# Tuning a nanobody against a bacterial acylphosphatase

The starting design is a 122-residue nanobody modelled against an acylphosphatase from the Bacillaceae. Every structure here, and every gain or loss in binding, comes from computation rather than measurement.

Target sequence: MGIGLWKEVIDVKRYHAIVSGRVQGVGFRFQAQMNAQTHDLTGWVRNKSNGDVELEIQGDPKNIETFFESLHTLRFPAKIKHIEQNEKEPLPHEKKFVIYH

Starting nanobody: EVQLQASGGGLVQAGGSLRLSCAASGSIDEVDKWAWYRQSPGKERELVAKSGRYWTLYADSVKGRFTISNDAAKNTVDLQMNSLKPEDTAVYYCNAILRPAGASSGSTEDVWGQGTQVTVSS

This is the structural model for those sequences.
Amino acid sequence: MGIGLWKEVIDVKRYHAIVSGRVQGVGFRFQAQMNAQTHDLTGWVRNKSNGDVELEIQGDPKNIETFFESLHTLRFPAKIKHIEQNEKEPLPHEKKFVIYH
Amino acid sequence: EVQLQASGGGLVQAGGSLRLSCAASGSIDEVDKWAWYRQSPGKERELVAKSGRYWTLYADSVKGRFTISNDAAKNTVDLQMNSLKPEDTAVYYCNAILRPAGASSGSTEDVWGQGTQVTVSS
């Protein structure tokens, strides 16, 4: 059972993602920040010049999965067509999910 | 009973390509998620690629070289492997989270295929 200084397995993952679809100018980056905060995730999100949104997200992989699933609940006119993700090395000491403008 | 059958492995020269395919057989209502894992001798099994209806996820080690794709109508998933390296040598396993036909709404099953060997020679 636990210890006062017990070793806990900390399962922290980081992903880079490219989100395509009708995702700019529709509240997507704000919703991503809210979803990240709700699920105790850190990272960043920005618009790309080609109309995609780029983000990195870090934290508990189960919460990251829920984060991505919840992005599909955006109301019209937002529509995600595809999310391509790649695993990345976690960053130490990241504390917030930031919108880059 | 639902089974997964993977194929397409083999021996290939470094820099070459292979395409793995995995088909689900049996009475299936829906496949929720597909994945490919691999295991090299002496190492733990690692995720290679994973996909759902509107998303894909890749291990950093295969980024830009491997492409996962699925065909919901055929209940299949493929892994296109390009620019193969000796480090890609492993047994590759497909995995699906799916709902068998007749299962309760929301009931899913985690199913694994037998491995297929991929060997990349230098």

Numbering runs sequentially along each chain, not by an antibody scheme. The nanobody lays its CDR2 along a target strand, with backbone hydrogen bonds from Y54, T56 and Y58 to the target's I83, Q85 and E87. Between them, the binder's W55 rests on target I83, and L57 on target Y15, Q85 and N86. K33 in CDR1 forms a salt bridge with the target's helical E65, while framework K63 touches target N86.

Each variant is built on the working design, meaning the best so far, and compared with it. Substitutions are always in the binder.

## Y54W + T56I + L57H + A59L

Besides their backbone bonds, Y54 leans on target H72, and T56 both touches and hydrogen-bonds to target H82. L57 lies against target Y15, Q85 and N86, while A59 has no steady partner. Swap in these four substitutions and the predicted result is a weaker binder. The model cannot place it reliably, so no single change can be blamed.

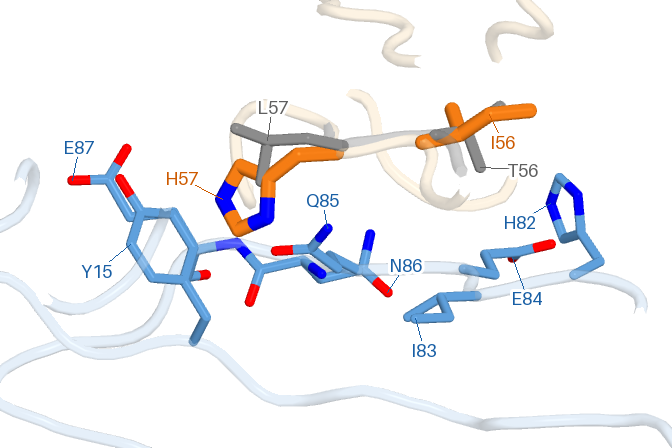
L57H and T56I near target Y15, H82 and Q85, overlaid on the earlier pose, with old side chains gray, new ones orange and target residues blue. Dashes in these pictures mark polar contacts in a single prediction; the description keeps to bonds found in a majority of the models.

## T56H + Y58G + A59G

This variant changes T56 beside target H82, Y58 against target E84, and the unengaged A59. The binder bearing it is predicted to stick less well than the working design. Its pose is uncertain. Consecutive glycines could loosen the backbone that pairs with the target, though T56H may also contribute.

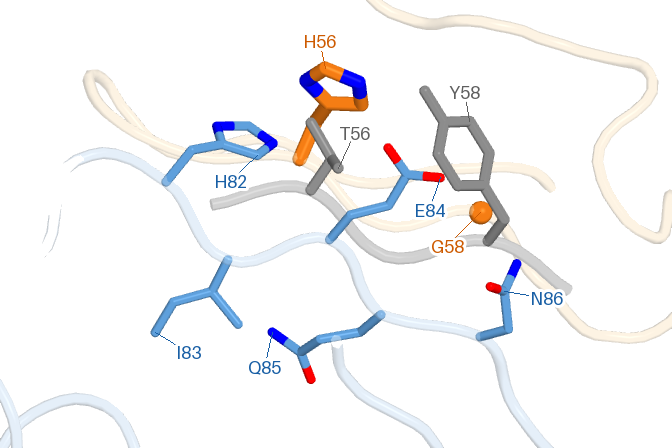
T56H and Y58G near target H82 and E84, overlaid on the earlier pose.

## T56S + L57Q + A59P

Here the substitutions replace T56 at target H82, L57 at target Y15, Q85 and N86, and the free A59. In silico, they should raise affinity greatly, and this becomes the working design.

S56 keeps the hydrogen bond to H82 and the backbone pairing. Q57 still lies against Y15 and Q85 and adds a hydrogen bond to Q85, while P59 grazes target E87. A polar tip at 57 plausibly suits this partly polar patch, but the three changes share the credit.

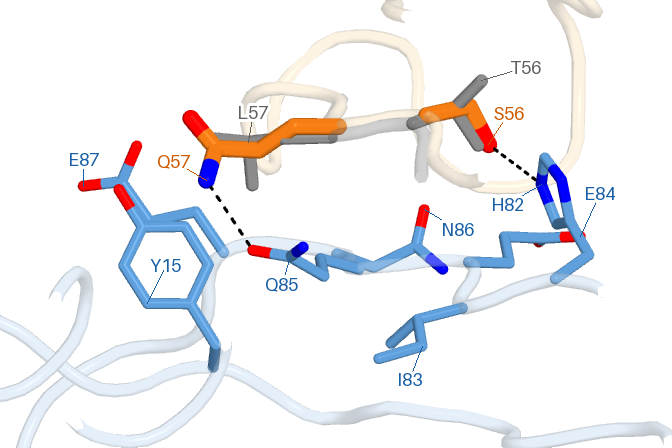
T56S and L57Q with target Y15, H82 and Q85.

## Y54W + S56D + Q57W + Y58W

Y54 touches target H72, S56 and Q57 hydrogen-bond to target H82 and Q85 respectively, and Y58 now contacts target E84 and N86. This variant is predicted to be a far worse binder than the working design. No dependable pose emerges. Three new tryptophans may crowd the strand, and aspartate brings negative charge near the target's E84.

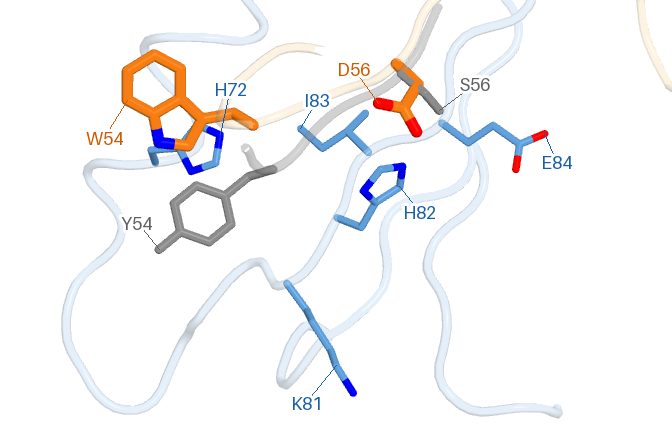
Y54W and S56D near target H72, H82 and E84, overlaid on the earlier pose.

## Y54I + S56T + Q57L + A101P

These substitutions replace Y54 at target H72, S56 at target H82, Q57 at target Y15 and Q85, and A101, a CDR3 residue with no regular contact. All told, the variant is expected to bind much more weakly. Its placement is unreliable. Leucine cannot make Q57's side-chain hydrogen bond, but that is only one candidate explanation.

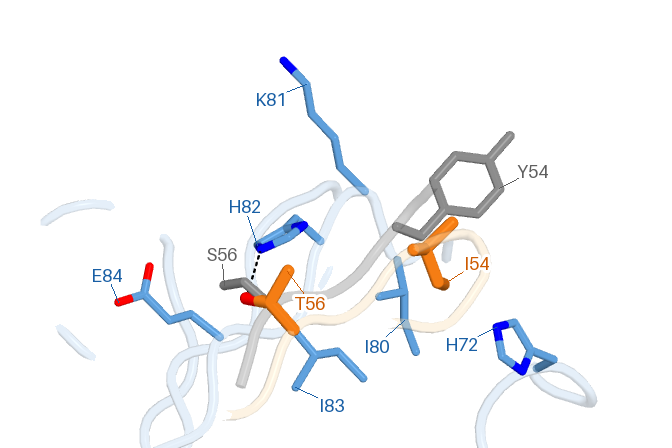
S56T and Y54I with target H72, H82 and I83.

## S56I + Q57K + Y58W

S56 and Q57 supply side-chain hydrogen bonds to target H82 and Q85, and Y58 covers target E84 and N86. Predicted binding after these substitutions is far weaker. The model settles on no clear arrangement. Isoleucine lacks serine's hydroxyl, although the lysine and tryptophan could matter too.

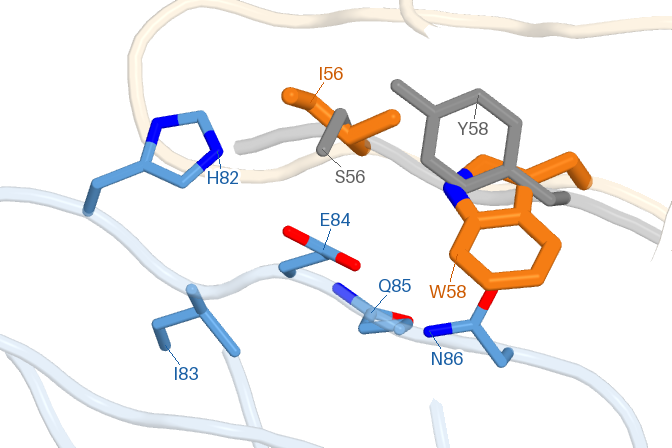
S56I and Y58W near target H82, E84 and N86, overlaid on the earlier pose.

## S56Q

S56 hydrogen-bonds to target H82 while its backbone pairs with target I83 and Q85. Swap in glutamine and the binder ends up much weaker in the prediction. There is no trustworthy pose to inspect. Polarity alone seems insufficient here: with the backbones so close, glutamine may be too long to meet H82.

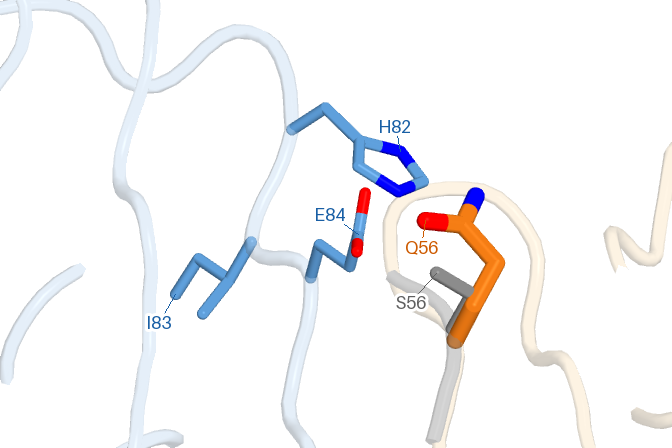
S56Q near target H82, I83 and E84, overlaid on the earlier pose.

## Y54L

Y54 rests against the target's helical H72, with its backbone bonded to target I83. The binder bearing Y54L is predicted to stick better than the working design, and takes its place. Leucine keeps the same contacts, so they do not explain the gain. A smaller hydrophobic side chain may fit more comfortably between helix and strand.

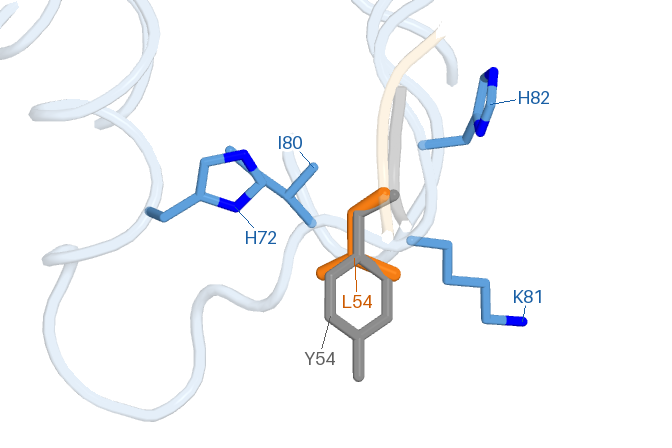
Y54L with target H72, I80, K81 and H82.

## R53Q + S56T + Q57R + P59T

R53 has no steady contact, S56 bonds to target H82, Q57 engages target Y15 and Q85, and P59 brushes target E87. In silico, the combination should raise affinity, and all four substitutions carry forward.

R57 retains glutamine's contacts, including the Q85 hydrogen bond, and forms a salt bridge with target E65, while the binder's K33 loses its own bridge to that residue. T56 keeps the H82 hydrogen bond and regains close packing there. Q53 and T59 only skim target H72 and E87, respectively. Arginine's reach and charge offer an appealing explanation, but this variant does not isolate them.

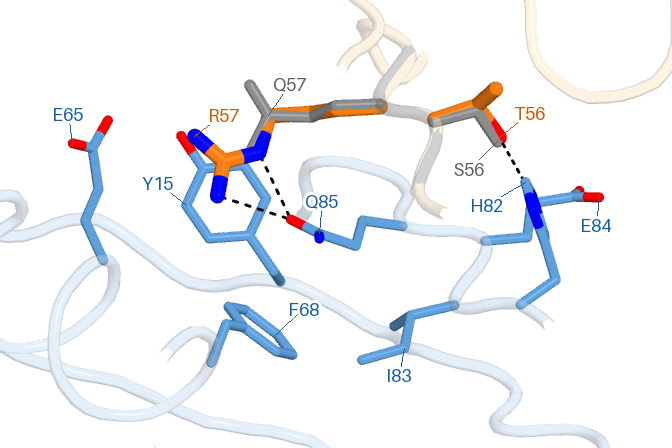
S56T and Q57R with target Y15, E65, H82 and Q85.

## V31I + D32L + R57L + A103S

V31 and D32 in CDR1 and A103 in CDR3 have no lasting target contacts, whereas R57 engages target Y15, E65 and Q85. This variant is a much worse binder by prediction. L57 still touches Y15 and Q85, but the salt bridge and hydrogen bond are gone. That loss is the likeliest cause, though the other changes, still out of contact, could act indirectly.

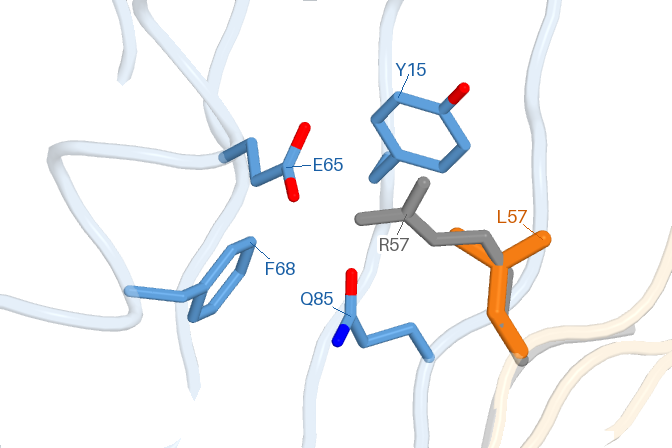
R57L with target Y15, E65, F68 and Q85.

## W55F

W55 lies against the hydrophobic side chain of target I83. All told, the W55F variant is predicted to bind far more weakly. Phenylalanine still touches I83, and the binder's D60 gains a contact with target E87, so the contacts alone do not account for the drop. The smaller ring may cover the site less completely.

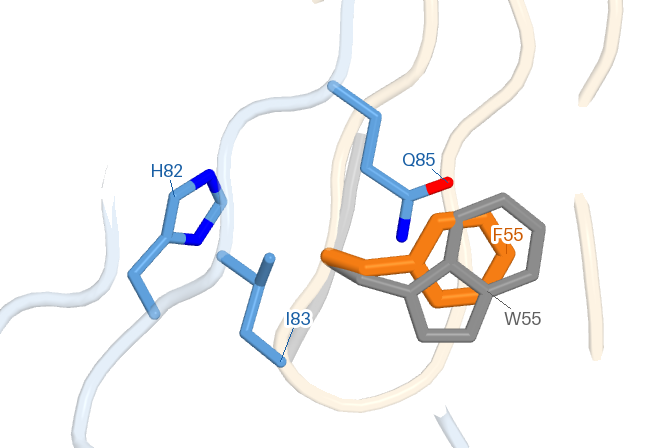
W55F with target H82, I83 and Q85.

## T56I

T56 nestles against target H82 and hydrogen-bonds to it. Computed binding after T56I is much weaker. Isoleucine preserves both the packing and the backbone bonds to target I83 and Q85, but loses the hydrogen bond to H82. Since both residues branch at the beta carbon, this points to the hydroxyl, with extra bulk a possible further cost.

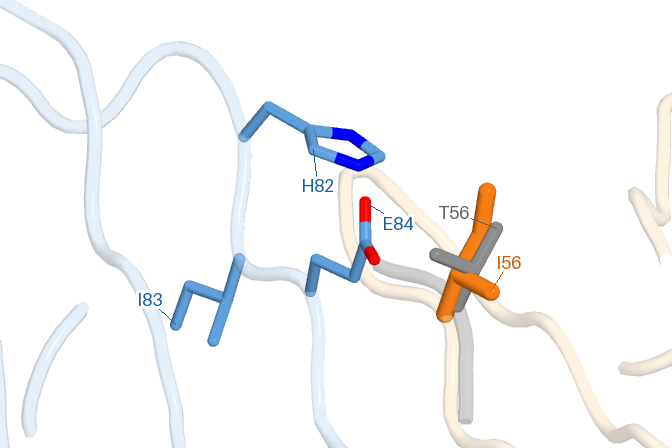
T56I with target H82, I83 and E84.

## R57V

R57 lies along target Y15 and Q85, hydrogen-bonding to Q85 and pairing with target E65. Swap in valine and the model gives a far weaker binder. Its pose is unresolved, but a short, uncharged hydrocarbon could supply neither polar interaction.

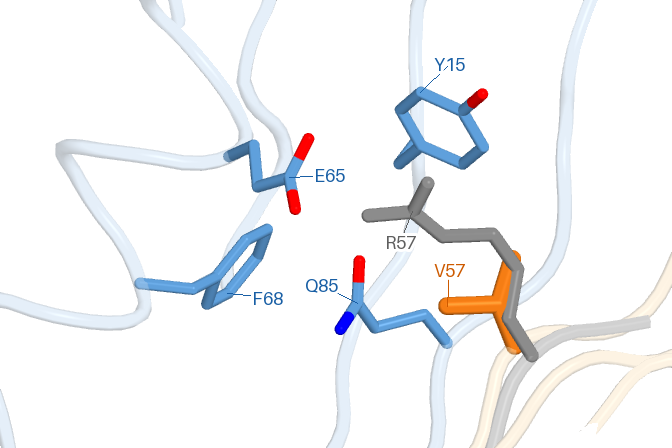
R57V with target Y15, E65, F68 and Q85.

## L54I

In the working design, L54 contacts target H72 and K81. The binder bearing L54I is expected to stick less well. Isoleucine keeps H72 and the backbone bond to target I83, trades K81 for target I80, and adds a hydrogen bond to target H82 involving the backbone. That extra bond brings no net benefit, perhaps because branching nearer the backbone fits less well.

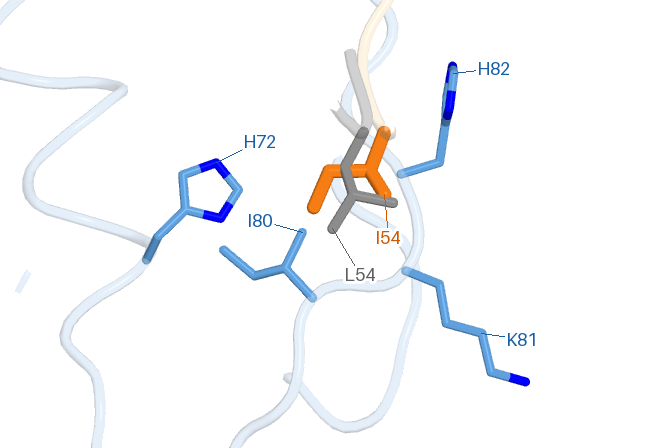
L54I with target H72, I80, K81 and H82.

## R57H

R57 spans target Y15, Q85 and E65. In silico, R57H should lower affinity sharply. The model finds no convincing placement. Histidine can hydrogen-bond, but it is shorter and mostly neutral at physiological pH, so it probably cannot replace the salt bridge.

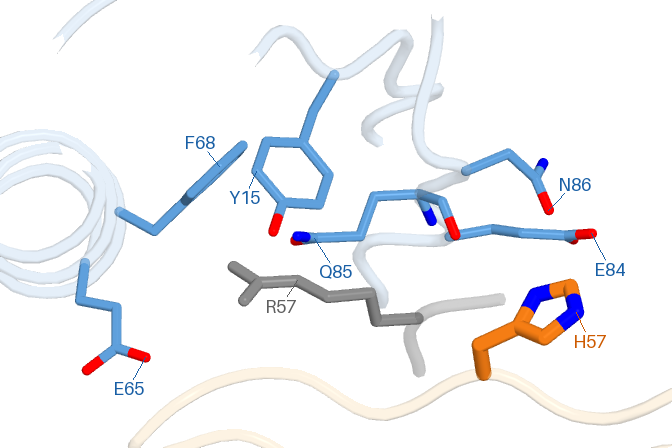
R57H with target Y15, E65, F68 and Q85.

## Y58E

Y58 sets its ring against target E84 and its backbone against target Q85 and E87. The Y58E variant is predicted to be a far worse binder than the working design. With the pose in doubt, the reason is an inference: glutamate removes a broad packing surface and may be repelled by E84 and E87.

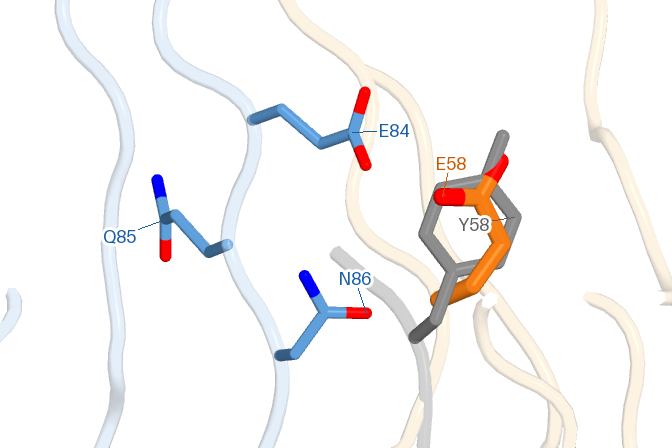
Y58E near target E84, Q85 and N86, overlaid on the earlier pose.

## W55F + T56S + R57L + T59N

The old residues are W55 on target I83, T56 at target H82, R57 at target Y15, E65 and Q85, and T59 just reaching target E87. All told, the variant is computed to bind much more weakly. No reliable complex emerges. W55F is costly alone and leucine cannot form R57's polar bonds, so the loss need not reflect on serine or asparagine.

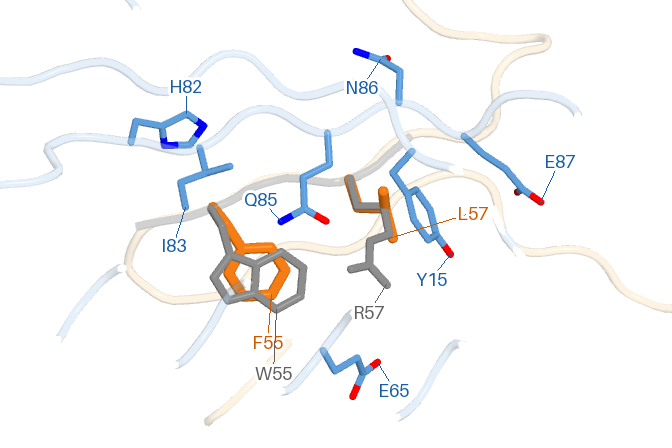
R57L and W55F near target Y15, E65, I83 and Q85, overlaid on the earlier pose.

## L54V + R57F + Y58S

L54 meets target H72 and K81, R57 engages target Y15, E65 and Q85, and Y58 covers target E84. Predicted binding after these substitutions is far weaker. The pose is again uncertain. Smaller residues at 54 and 58 and the missing charge at 57 could each contribute.

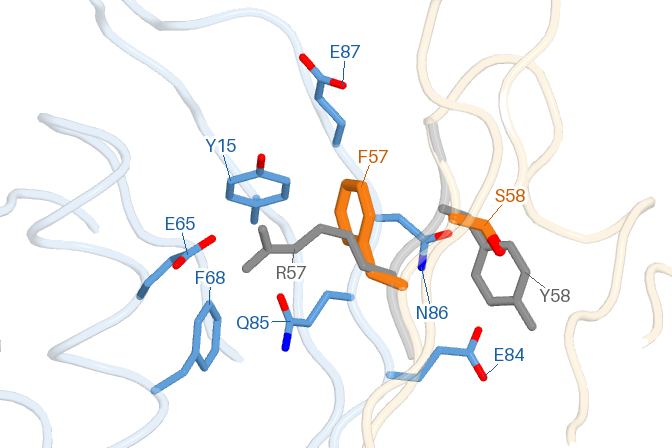
R57F and Y58S near target Y15, E65, E84 and Q85, overlaid on the earlier pose.

## W55Q

W55 presents its large indole ring to target I83. Swap in glutamine and the predicted result is a much weaker binder. Q55 still touches I83 and adds a hydrogen bond to target Q85, while the binder's L54 gains a backbone-mediated bond to target H82. These apparently cannot make up for the lost ring, consistent with W55F.

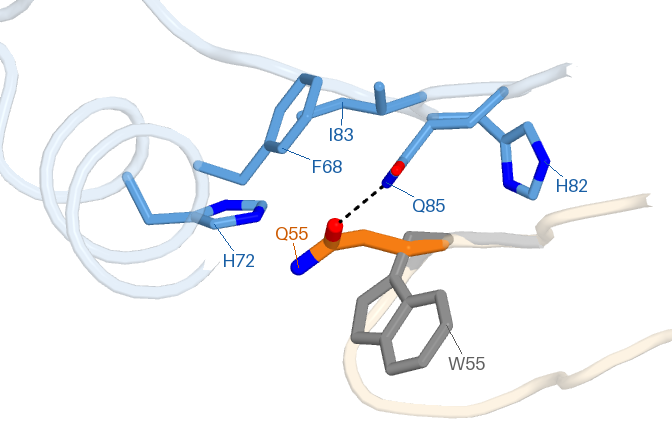
W55Q with target F68, H72, I83 and Q85.

## What this target wants from a binder

The best design overall carries R53Q + Y54L + L57R + A59T relative to the start, with position 56 back at threonine. It is predicted to bind far better than the starting nanobody, although its modelled interface is only moderately certain.

Final nanobody: EVQLQASGGGLVQAGGSLRLSCAASGSIDEVDKWAWYRQSPGKERELVAKSGQLWTRYTDSVKGRFTISNDAAKNTVDLQMNSLKPEDTAVYYCNAILRPAGASSGSTEDVWGQGTQVTVSS

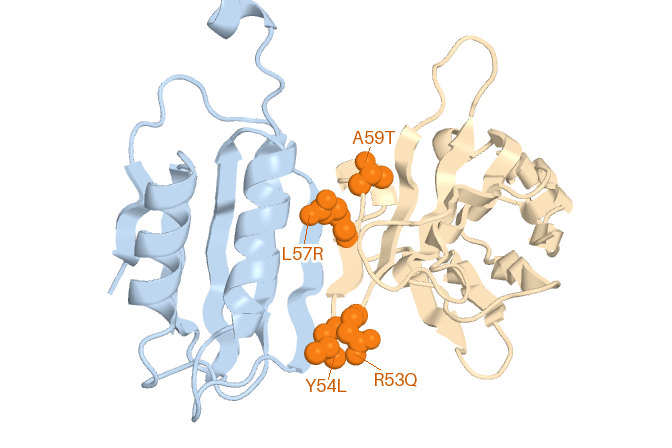
The final complex, with the target pale blue, the binder pale orange and side chains that differ from the start as orange spheres.

The predictions favor an interface carried by binder positions 54 to 58, their backbone paired with target I83, Q85 and E87, and framework K63 touching target N86.

At 54, they favor leucine against target H72 and K81, over tyrosine or isoleucine. At 55, they favor tryptophan on target I83, with both smaller replacements faring poorly. Position 56 suits a small hydroxyl side chain that bonds to target H82: threonine and serine each appear in improved designs. At 57, the preference is for a long polar residue that lies along target Y15 and bonds to Q85, with arginine also reaching E65. Position 58 does best keeping tyrosine against target E84. Positions 53 and 59 make only glancing contact and are never tested alone.

The predictions argue against shrinking 55, putting larger or hydroxyl-free residues at 56, using short or purely hydrophobic ones at 57, and placing a negative charge at 58. They also caution against chasing hydrogen bonds at the expense of side-chain fit, since a variant can gain such bonds and still be predicted to bind more weakly.